Student: The target is thioredoxin from Moheibacter: MFVEIAEDNLQEVLNQNPKVLVQFGATWCGNCRLLKPKVKRLAEAYPEIQFIYVDAEKFPESRKLAEVNNLPTFAIFKDGKFVNQVVTSKEEHLKEITNEIAGL

The starting design is a 93-residue minibinder: NKEEEKKKLKYINIIVQNFLNQAEDQEDPKIKKKIKKLTKKIEKELKKKAKKLSNTELADFVIKFLREKEPEFLKLFPPEFLRFLKDRAIEKQ

Backbone model:
């Protein structure tokens, strides 16, 4: 499932879902917009993973759950705990980190 | 000291990478080239200032530099982008 959070509550989402992949983005980030549809398609292929989009400018407490210094940042969480992240504009790298959380 | 210098260089790299990312978002190669040239100017100035300025002051310098020296670029670097960069200095990244 793909969900864009409307409140600064990512920790709550992490507590409720065993496997989470988060895309951190912003309205000024072109690569964030280009990759967002690809993340939505991955969500269809991986029903066991909760895919979350976080506007990193609007939601500072949520963005602090990872190290968000550049966008897009993709972060994976298992059982509420940070596992790994990558900053990338390439679908290949997005697929790699998705496979990483899928195999946990 | 070495720890403080490392933190400043890390922050400068965060600024540079975010500017380069905005260049990659542009379809027009003339605009990409202009942003890359601007980024080199900013990086050079930040490295000069790093000995005297904190990361927060470096962020303020970038904002002032764009506003005063390169105002045509403000359309490409909206207030939200600049706020994100300044927040990186404040949040002790």
């Amino acid at each position: 499932m793909f969900v864009e959070i409307a409140e600064d509550n990512l920790q709550e989402v992490l507590n409720q879902n065993p496997k989470v992949l988060v895309q951190f983005g912003a309205t000024w980030c072109g690569n964030c917009r280009l990759l967002k549809p690809k993340v939505k398609r991955l969500a269809e292929a991986y029903p066991e993973i909760q895919f979350i989009y976080v506007d990193a400018e609007k939601f500072p407490e949520s963005r602090k759950l990872a190290e968000v210094n550049n966008l897009p940042t993709f972060a994976i969480f298992k059982d509420g705990k940070f596992v790994n992240q990558v900053v990338t504009s390439k679908e290949e790298h997005l697929k790699e980190i998705t496979n990483e959380i899928a195999g946990l | 000291n070495k720890e403080e210098e490392k933190k400043k260089l890390k922050y400068i790299n965060i600024i540079v990478q975010n500017f380069l990312n905005q260049a990659e978002d542009q379809e027009d190669p003339k605009i990409k080239k202009k942003i890359k040239k601007l980024t080199k100017k900013i990086e050079k100035e930040l490295k000069k200032k790093a000995k005297k300025l904190s990361n927060t002051e470096l962020a303020d310098f970038v904002i002032k530099f764009l506003r005063e020296k390169e105002p045509e670029f403000l359309k490409l670097f909206p207030p939200e982008f600049l706020r994100f960069l300044k927040d990186r200095a404040i949040e002790k990244q």

Where do they meet?

Tutor: All structures and binding outcomes here come from computation, not from experiment. On the binder's first helix, Lys10 pairs with target Glu67, while Ile14, Asn18 and Asn21 follow the target's Asn69 to Leu71 loop, and Asp25 meets target Gly30 and Asn31. On the fifth helix, Phe81 and Phe84 lie against target Trp28, and charged neighbors pair with target Glu57 and Arg63.

Student: What happens with the binder mutations N18Y and F84N?

Tutor: Asn18 hydrogen-bonds to the target's Asn69 backbone, and Phe84 rests against target Trp28, Val68, Asn69 and Leu71. This variant is a far poorer predicted binder than the start, with no reliable placement. Losing the aromatic packing may be responsible, though the bulky tyrosine could also interfere.

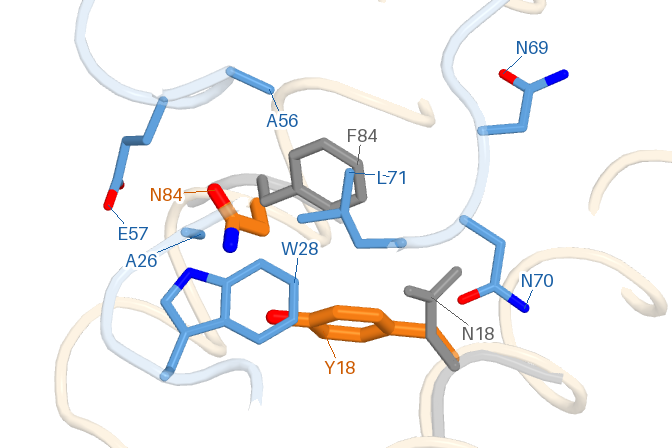
F84N and N18Y overlaid on the earlier pose, with old side chains gray, new ones orange, and target residues including Trp28 and Asn69 blue. Dashes in these pictures mark polar contacts in a single prediction; some don't hold up in repeat predictions, and the text doesn't count them.

Student: What about E4K, D25E and F84W?

Tutor: Glu4 has no lasting target contact, Asp25 bonds to the target backbone at Gly30 and Asn31, and Phe84 occupies the patch beside target Trp28. The variant ranks far higher and becomes the best design so far, so all three mutations carry forward. Trp84 adds contacts with target Ala56 and Glu57 and a hydrogen bond to the Asn69 backbone. Glu25 keeps the backbone bonds and adds packing against target Asn31, while Lys4 stays uninvolved. The larger ring with its NH donor and the longer acid both plausibly help, but neither is isolated.

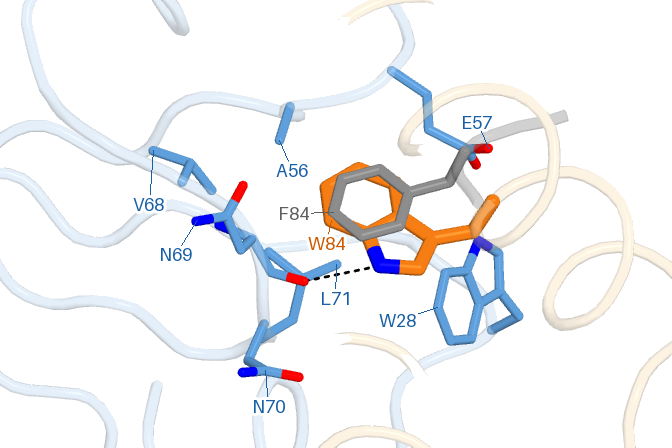
F84W among target Trp28, Ala56, Glu57 and Asn69.

Student: From that design, how do E25G and R83K fare?

Tutor: Glu25 holds target Gly30 and Asn31, and Arg83 forms a salt bridge with target Glu57. The calculation strongly disfavors the pair. Gly25 only grazes target Asn31, and Lys83 loses the bridge. Two anchors seem to loosen together, and glycine may also destabilize the binder's helix.

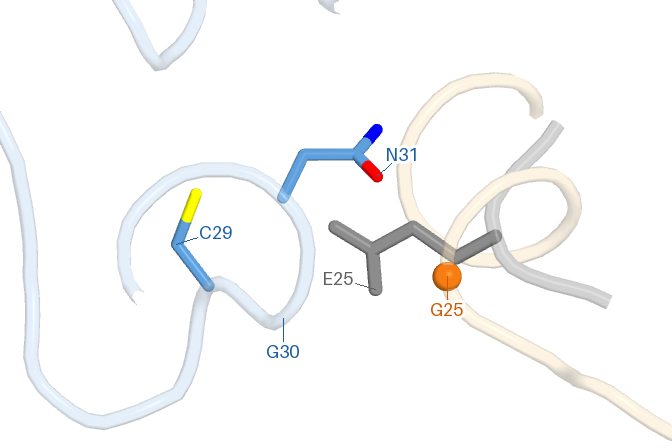
E25G beside target Cys29, Gly30 and Asn31.

Student: And E25S with R88W?

Tutor: Glu25 supplies those backbone bonds; Arg88 lies against target Asn69, near the similarly charged Arg63. The variant greatly underperforms in silico, and no dependable pose emerges. Serine may be too short to replace glutamate, or tryptophan may crowd the target loop.

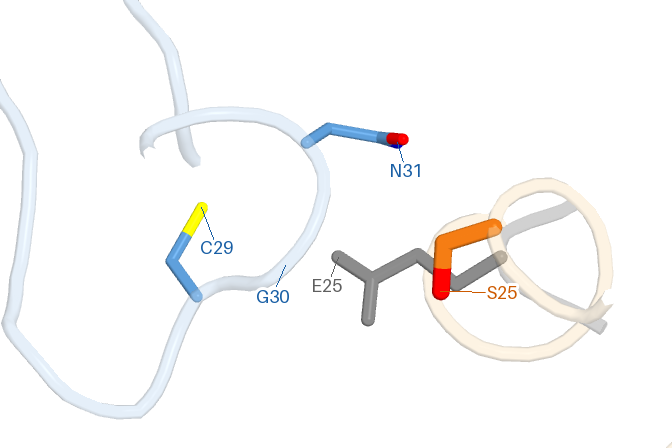
E25S near target Gly30 and Asn31.

Student: Suppose the mutations are K10R, E25D and E91D?

Tutor: Lys10 pairs with target Glu67, Glu91 with target Arg63, and Glu25 with the target backbone. This ranks far below the best design so far. The salt bridges and backbone bonds survive, but Asp25 lacks the packing on target Asn31, and binder Lys92 loses a hydrogen bond to target Asn69. Side-chain length may matter, although these small changes hardly explain so large a drop.

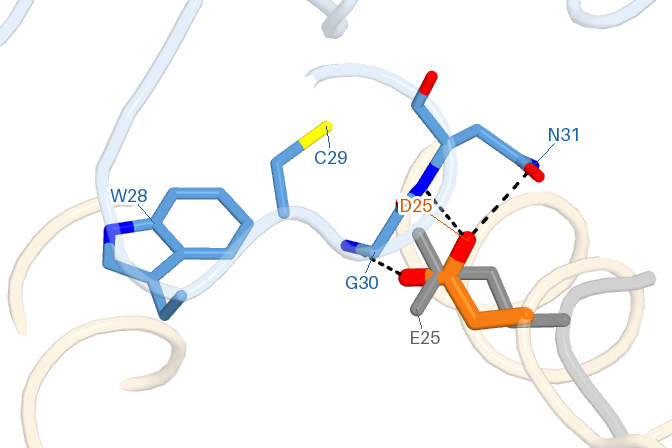
E25D with target Trp28, Gly30 and Asn31.

Student: What do E25M and R83Y do?

Tutor: They replace the binder's partners for the target's Gly30 and Asn31 backbone and for its Glu57. The result is much less likely to bind, by the model. Met25 still fits against both residues but makes no hydrogen bonds, and Tyr83 finds no stable partner. Binder Asp87 and Arg88 gain contacts, which apparently cannot compensate.

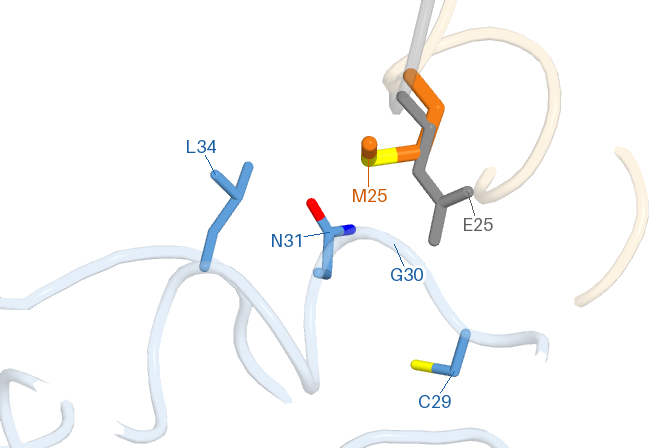
E25M beside target Gly30, Asn31 and Leu34.

Student: How about E24K, F81H and R83K?

Tutor: Glu24 brushes target Ser89 and Lys90, Phe81 leans on target Trp28, and Arg83 pairs with target Glu57. This is a much poorer predicted binder. Lys24 remains peripheral and His81 still meets Trp28, but Lys83 again makes no bridge. Arginine's reach may be needed, and histidine probably offers a less hydrophobic face.

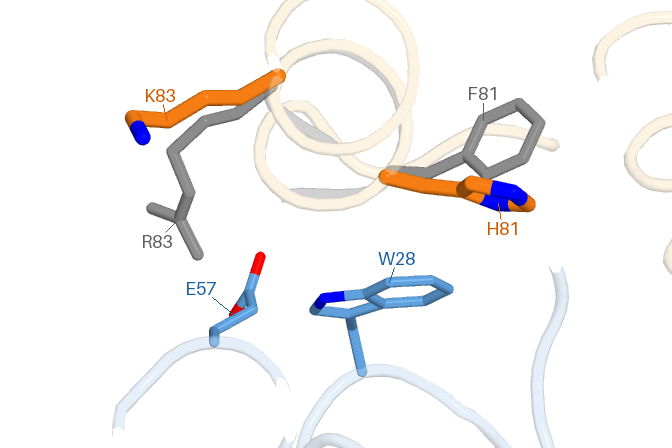
F81H and R83K with target Trp28 and Glu57.

Student: What comes of E25Q, E80N and E91F?

Tutor: These glutamates meet the target at Gly30 and Asn31, at Trp28, and at Arg63, respectively. The variant ranks far lower and cannot be placed with confidence. Removing their charges plausibly weakens several polar contacts at once.

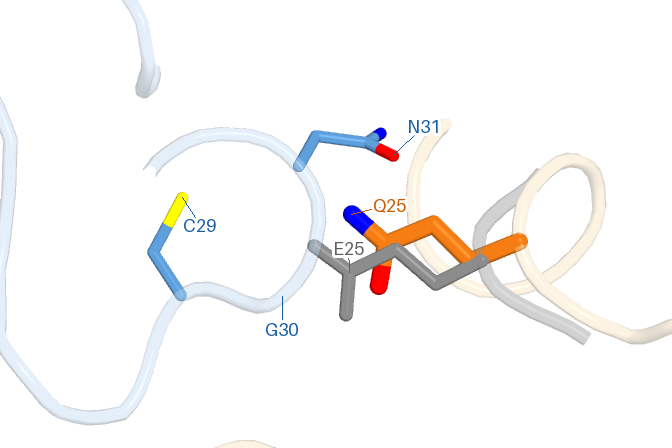
E25Q overlaid on the earlier pose near target Gly30 and Asn31.

Student: And N18D together with E25H?

Tutor: Both original residues bond to target backbone, Asn18 at Asn69 and Glu25 at Gly30 and Asn31. The combination is heavily disfavored by the calculation. Asp18 now meets target Trp28 and Asn70, His25 bonds to target Arg33, and binder Trp84 loses packing against target Val68 and Asn69. The binder appears to shift into a less complementary position.

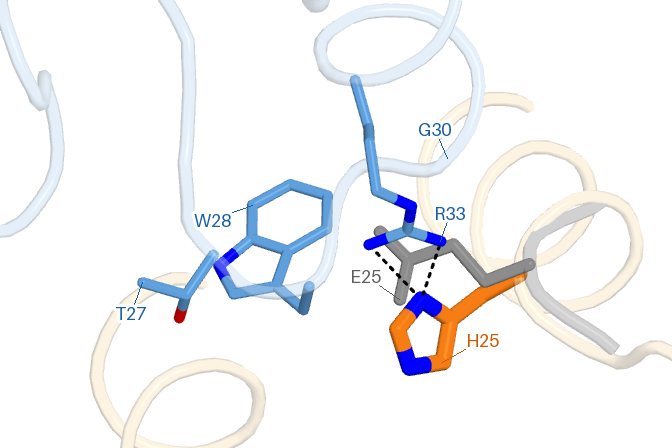
E25H near target Trp28, Gly30 and Arg33, with the old binder overlaid on the new pose.

Student: What is predicted for Q22E and W84F?

Tutor: Gln22 only skims target Trp28, whereas Trp84 spans the patch between that residue and the target's Asn69 loop. The variant underperforms in silico by a wide margin. Glu22 remains marginal, and Phe84 loses target Ala56, Glu57, Val68 and the backbone hydrogen bond. That suggests tryptophan's size and donor matter, though the added charge could contribute.

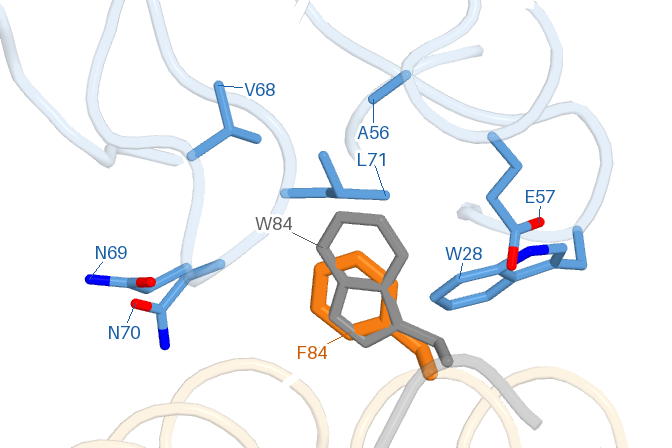
W84F among target Trp28, Ala56, Asn69 and Leu71.

Student: What about N18R, E91G and K92R?

Tutor: Asn18 bonds to target Asn69, Glu91 pairs with target Arg63, and Lys92 engages target Glu67 and Asn69. By the model, binding is far less likely, and the pose is uncertain. Arg18 may be too long for its spot, while Gly91 gives up a charge and could fray the helix.

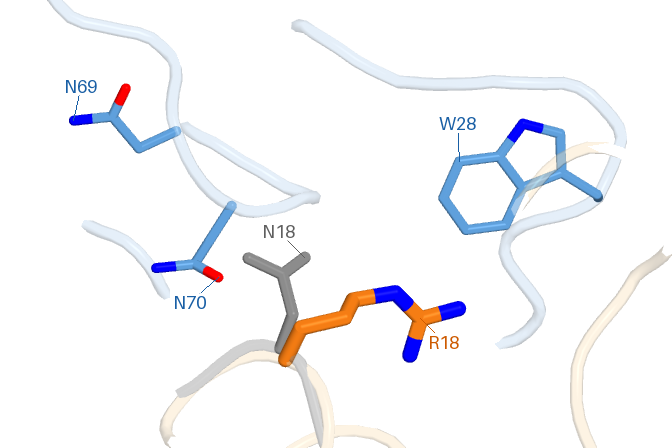
N18R overlaid on the earlier pose beside target Trp28, Asn69 and Asn70.

Student: How does N21W with W84Q compare?

Tutor: Asn21 lightly contacts target Asn31, Asn70, Leu71 and Val87; Trp84 fills the patch by target Trp28. The variant ranks far lower, without a convincing pose. Glutamine can donate a hydrogen bond but lacks a broad ring, and Trp21 may not have room.

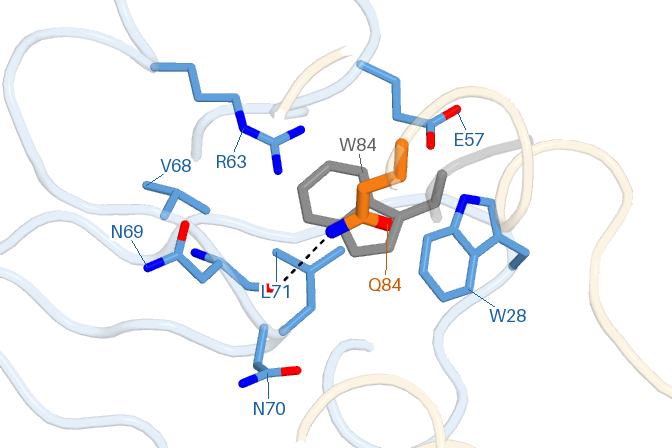
W84Q among target Trp28, Arg63, Val68 and Asn69.

Student: And Q17Y, E80D and D87E?

Tutor: Gln17 grazes target Asn70, Glu80 rests on target Trp28, and Asp87 sits near the target's likewise negative Glu57. The calculation strongly disfavors this variant. Each replacement keeps essentially the same contacts, so they leave the result unexplained.

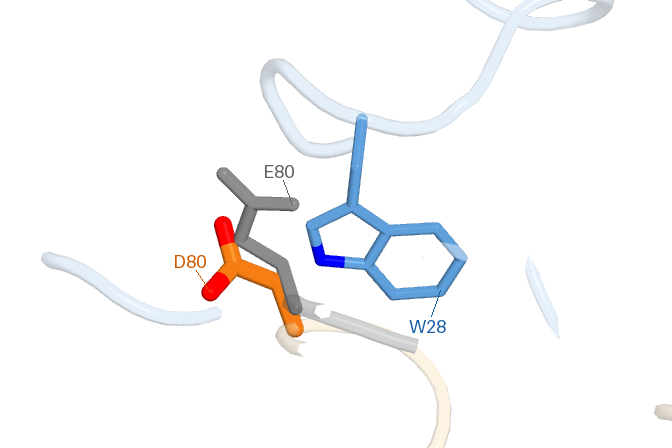
E80D beside target Trp28.

Student: What happens with E24T, E25T and W84F?

Tutor: Glu24 is peripheral, Glu25 bonds to target Gly30 and Asn31, and Trp84 links target Trp28 with the Asn69 loop. This is a poorer predicted binder. Thr25 and Phe84 retain some packing but lose the backbone bonds. Thr24 gains a hydrogen bond to target Asn31, which may be why the drop is smaller than with Q22E and W84F.

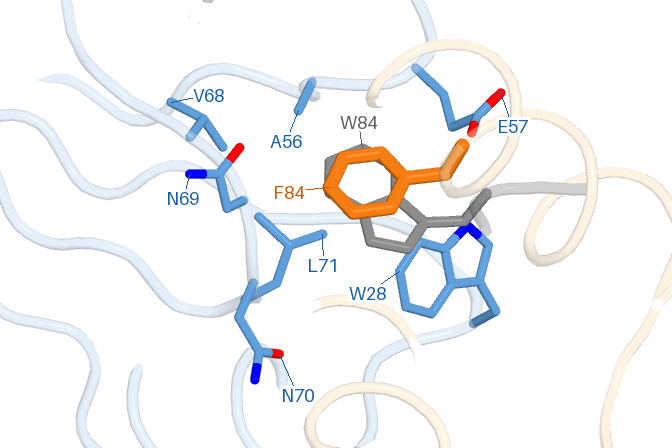
W84F with target Trp28, Val68, Asn69 and Leu71.

Student: What do E80V, F81L and W84I give?

Tutor: All three original residues touch target Trp28. The variant badly underperforms in silico, with no trustworthy placement. Hydrophobicity alone seems insufficient here, perhaps because branched aliphatic side chains cannot reproduce flat aromatic faces or tryptophan's hydrogen bond.

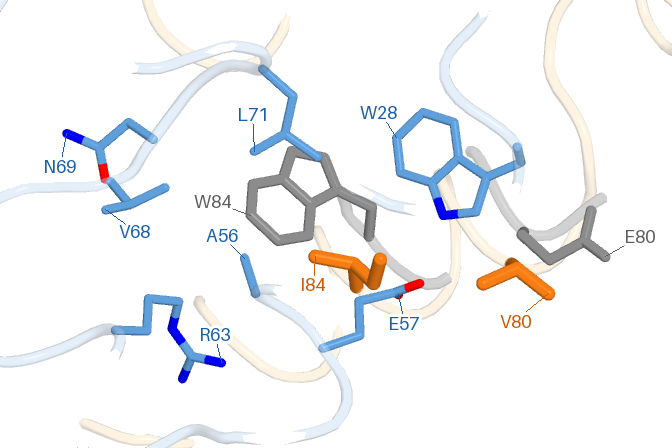
W84I and E80V overlaid on the earlier pose near target Trp28, Glu57 and Asn69.

Student: How about Q17S and P78I?

Tutor: Gln17 has only a glancing contact with target Asn70, and Pro78, in a binder loop, sits against target Trp28. The model finds this much less likely to bind and settles on no clear pose. Proline may shape the approach to the fifth helix, although serine could also weaken the first.

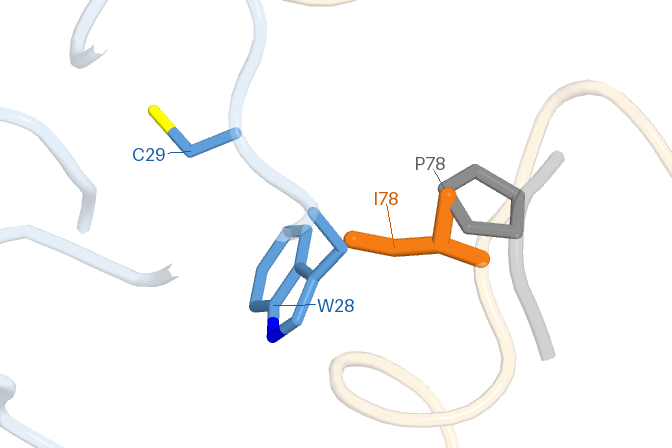
P78I overlaid on the earlier pose beside target Trp28 and Cys29.

Student: And E80K with L82F?

Tutor: Glu80 lies on target Trp28, while Leu82 has no regular target partner. The variant ranks lower. Lys80 keeps that packing and Phe82 stays off the target, so the contacts offer no clear cause. Charge reversal or altered packing within the binder could be involved.

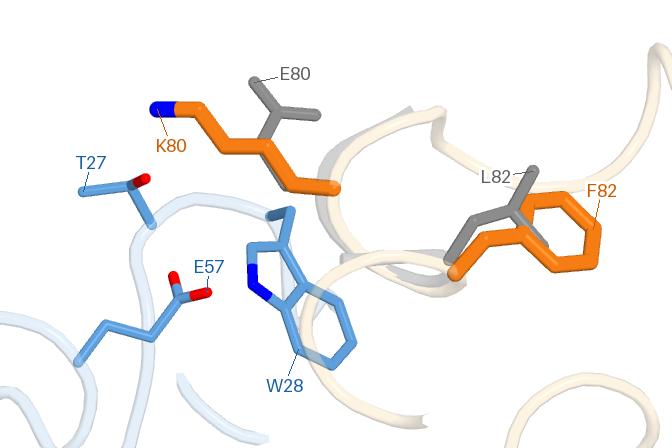
E80K and L82F with target Thr27, Trp28 and Glu57.

Student: What follows from E25Q, F81A and E91Q?

Tutor: Glu25 bonds to target Gly30 and Asn31, Phe81 covers target Trp28, and Glu91 pairs with target Arg63. The outcome is a far poorer predicted binder. Gln25 touches Asn31 without the backbone bonds, Ala81 offers Trp28 only a small side chain, and Gln91 scarcely reaches Arg63. Neutral amides seem weak substitutes for these acids, though the missing ring may share responsibility.

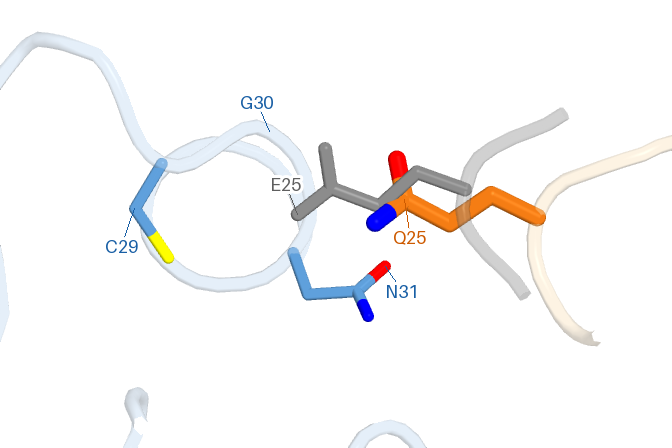
E25Q beside target Cys29, Gly30 and Asn31.

Student: What about Q22M and K92H?

Tutor: Gln22 brushes target Trp28; Lys92 forms a salt bridge with target Glu67 and a hydrogen bond with target Asn69. This variant outperforms the best design so far in silico, and both mutations are kept. His92 gives up the bridge but both bonds to and lies against Asn69, while Met22 has no persistent target contact. The ring's packing may help, or methionine may stabilize its helix; their effects cannot be separated.

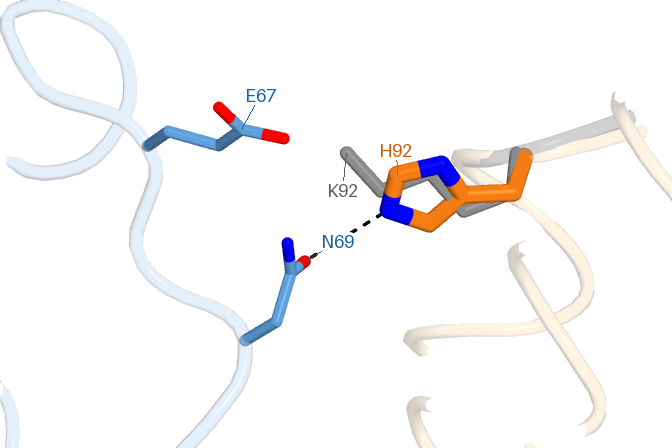
K92H with target Glu67 and Asn69.

Student: Which design is best overall?

Tutor: The one carrying E4K, Q22M, D25E, F84W and K92H, which ranks far above the start and has a confidently predicted interface: NKEKEKKKLKYINIIVQNFLNMAEEQEDPKIKKKIKKLTKKIEKELKKKAKKLSNTELADFVIKFLREKEPEFLKLFPPEFLRWLKDRAIEHQ

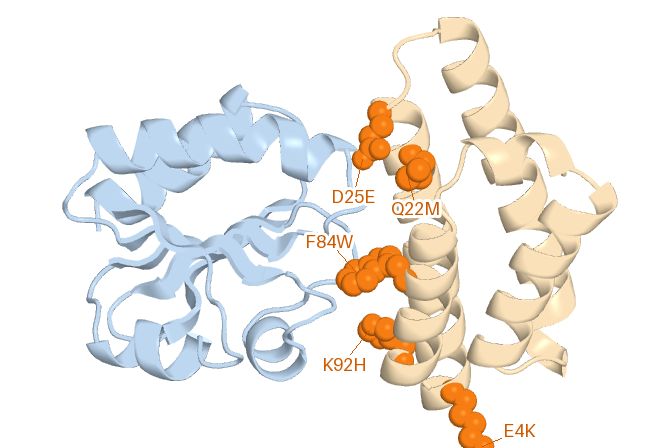
The whole final complex, with the target pale blue, the binder pale orange, and side chains that differ from the start as orange spheres.

Student: So what does this target want from a binder?

Tutor: The predictions favor two main anchors, bearing in mind that the mutations always come in groups. One is tryptophan at binder position 84, packing between target Trp28 and the Val68 to Leu71 loop while bonding to the Asn69 backbone. Binder Pro78, Glu80 and Phe81 complete the cover around Trp28. The other is glutamate at position 25, facing target Gly30 and Asn31 at the start of a helix, where exposed backbone NH groups typically suit a carboxylate.

Around these, the favored designs keep salt bridges from binder Arg83, Glu91 and Lys10 to target Glu57, Arg63 and Glu67, respectively, and the best has Asn18 and His92 hydrogen-bonding to target Asn69. The calculations argue against shrinking the aromatic residues, shortening or neutralizing Glu25 and Glu91, and assuming that a swap of like charge, such as lysine for Arg83, preserves a contact.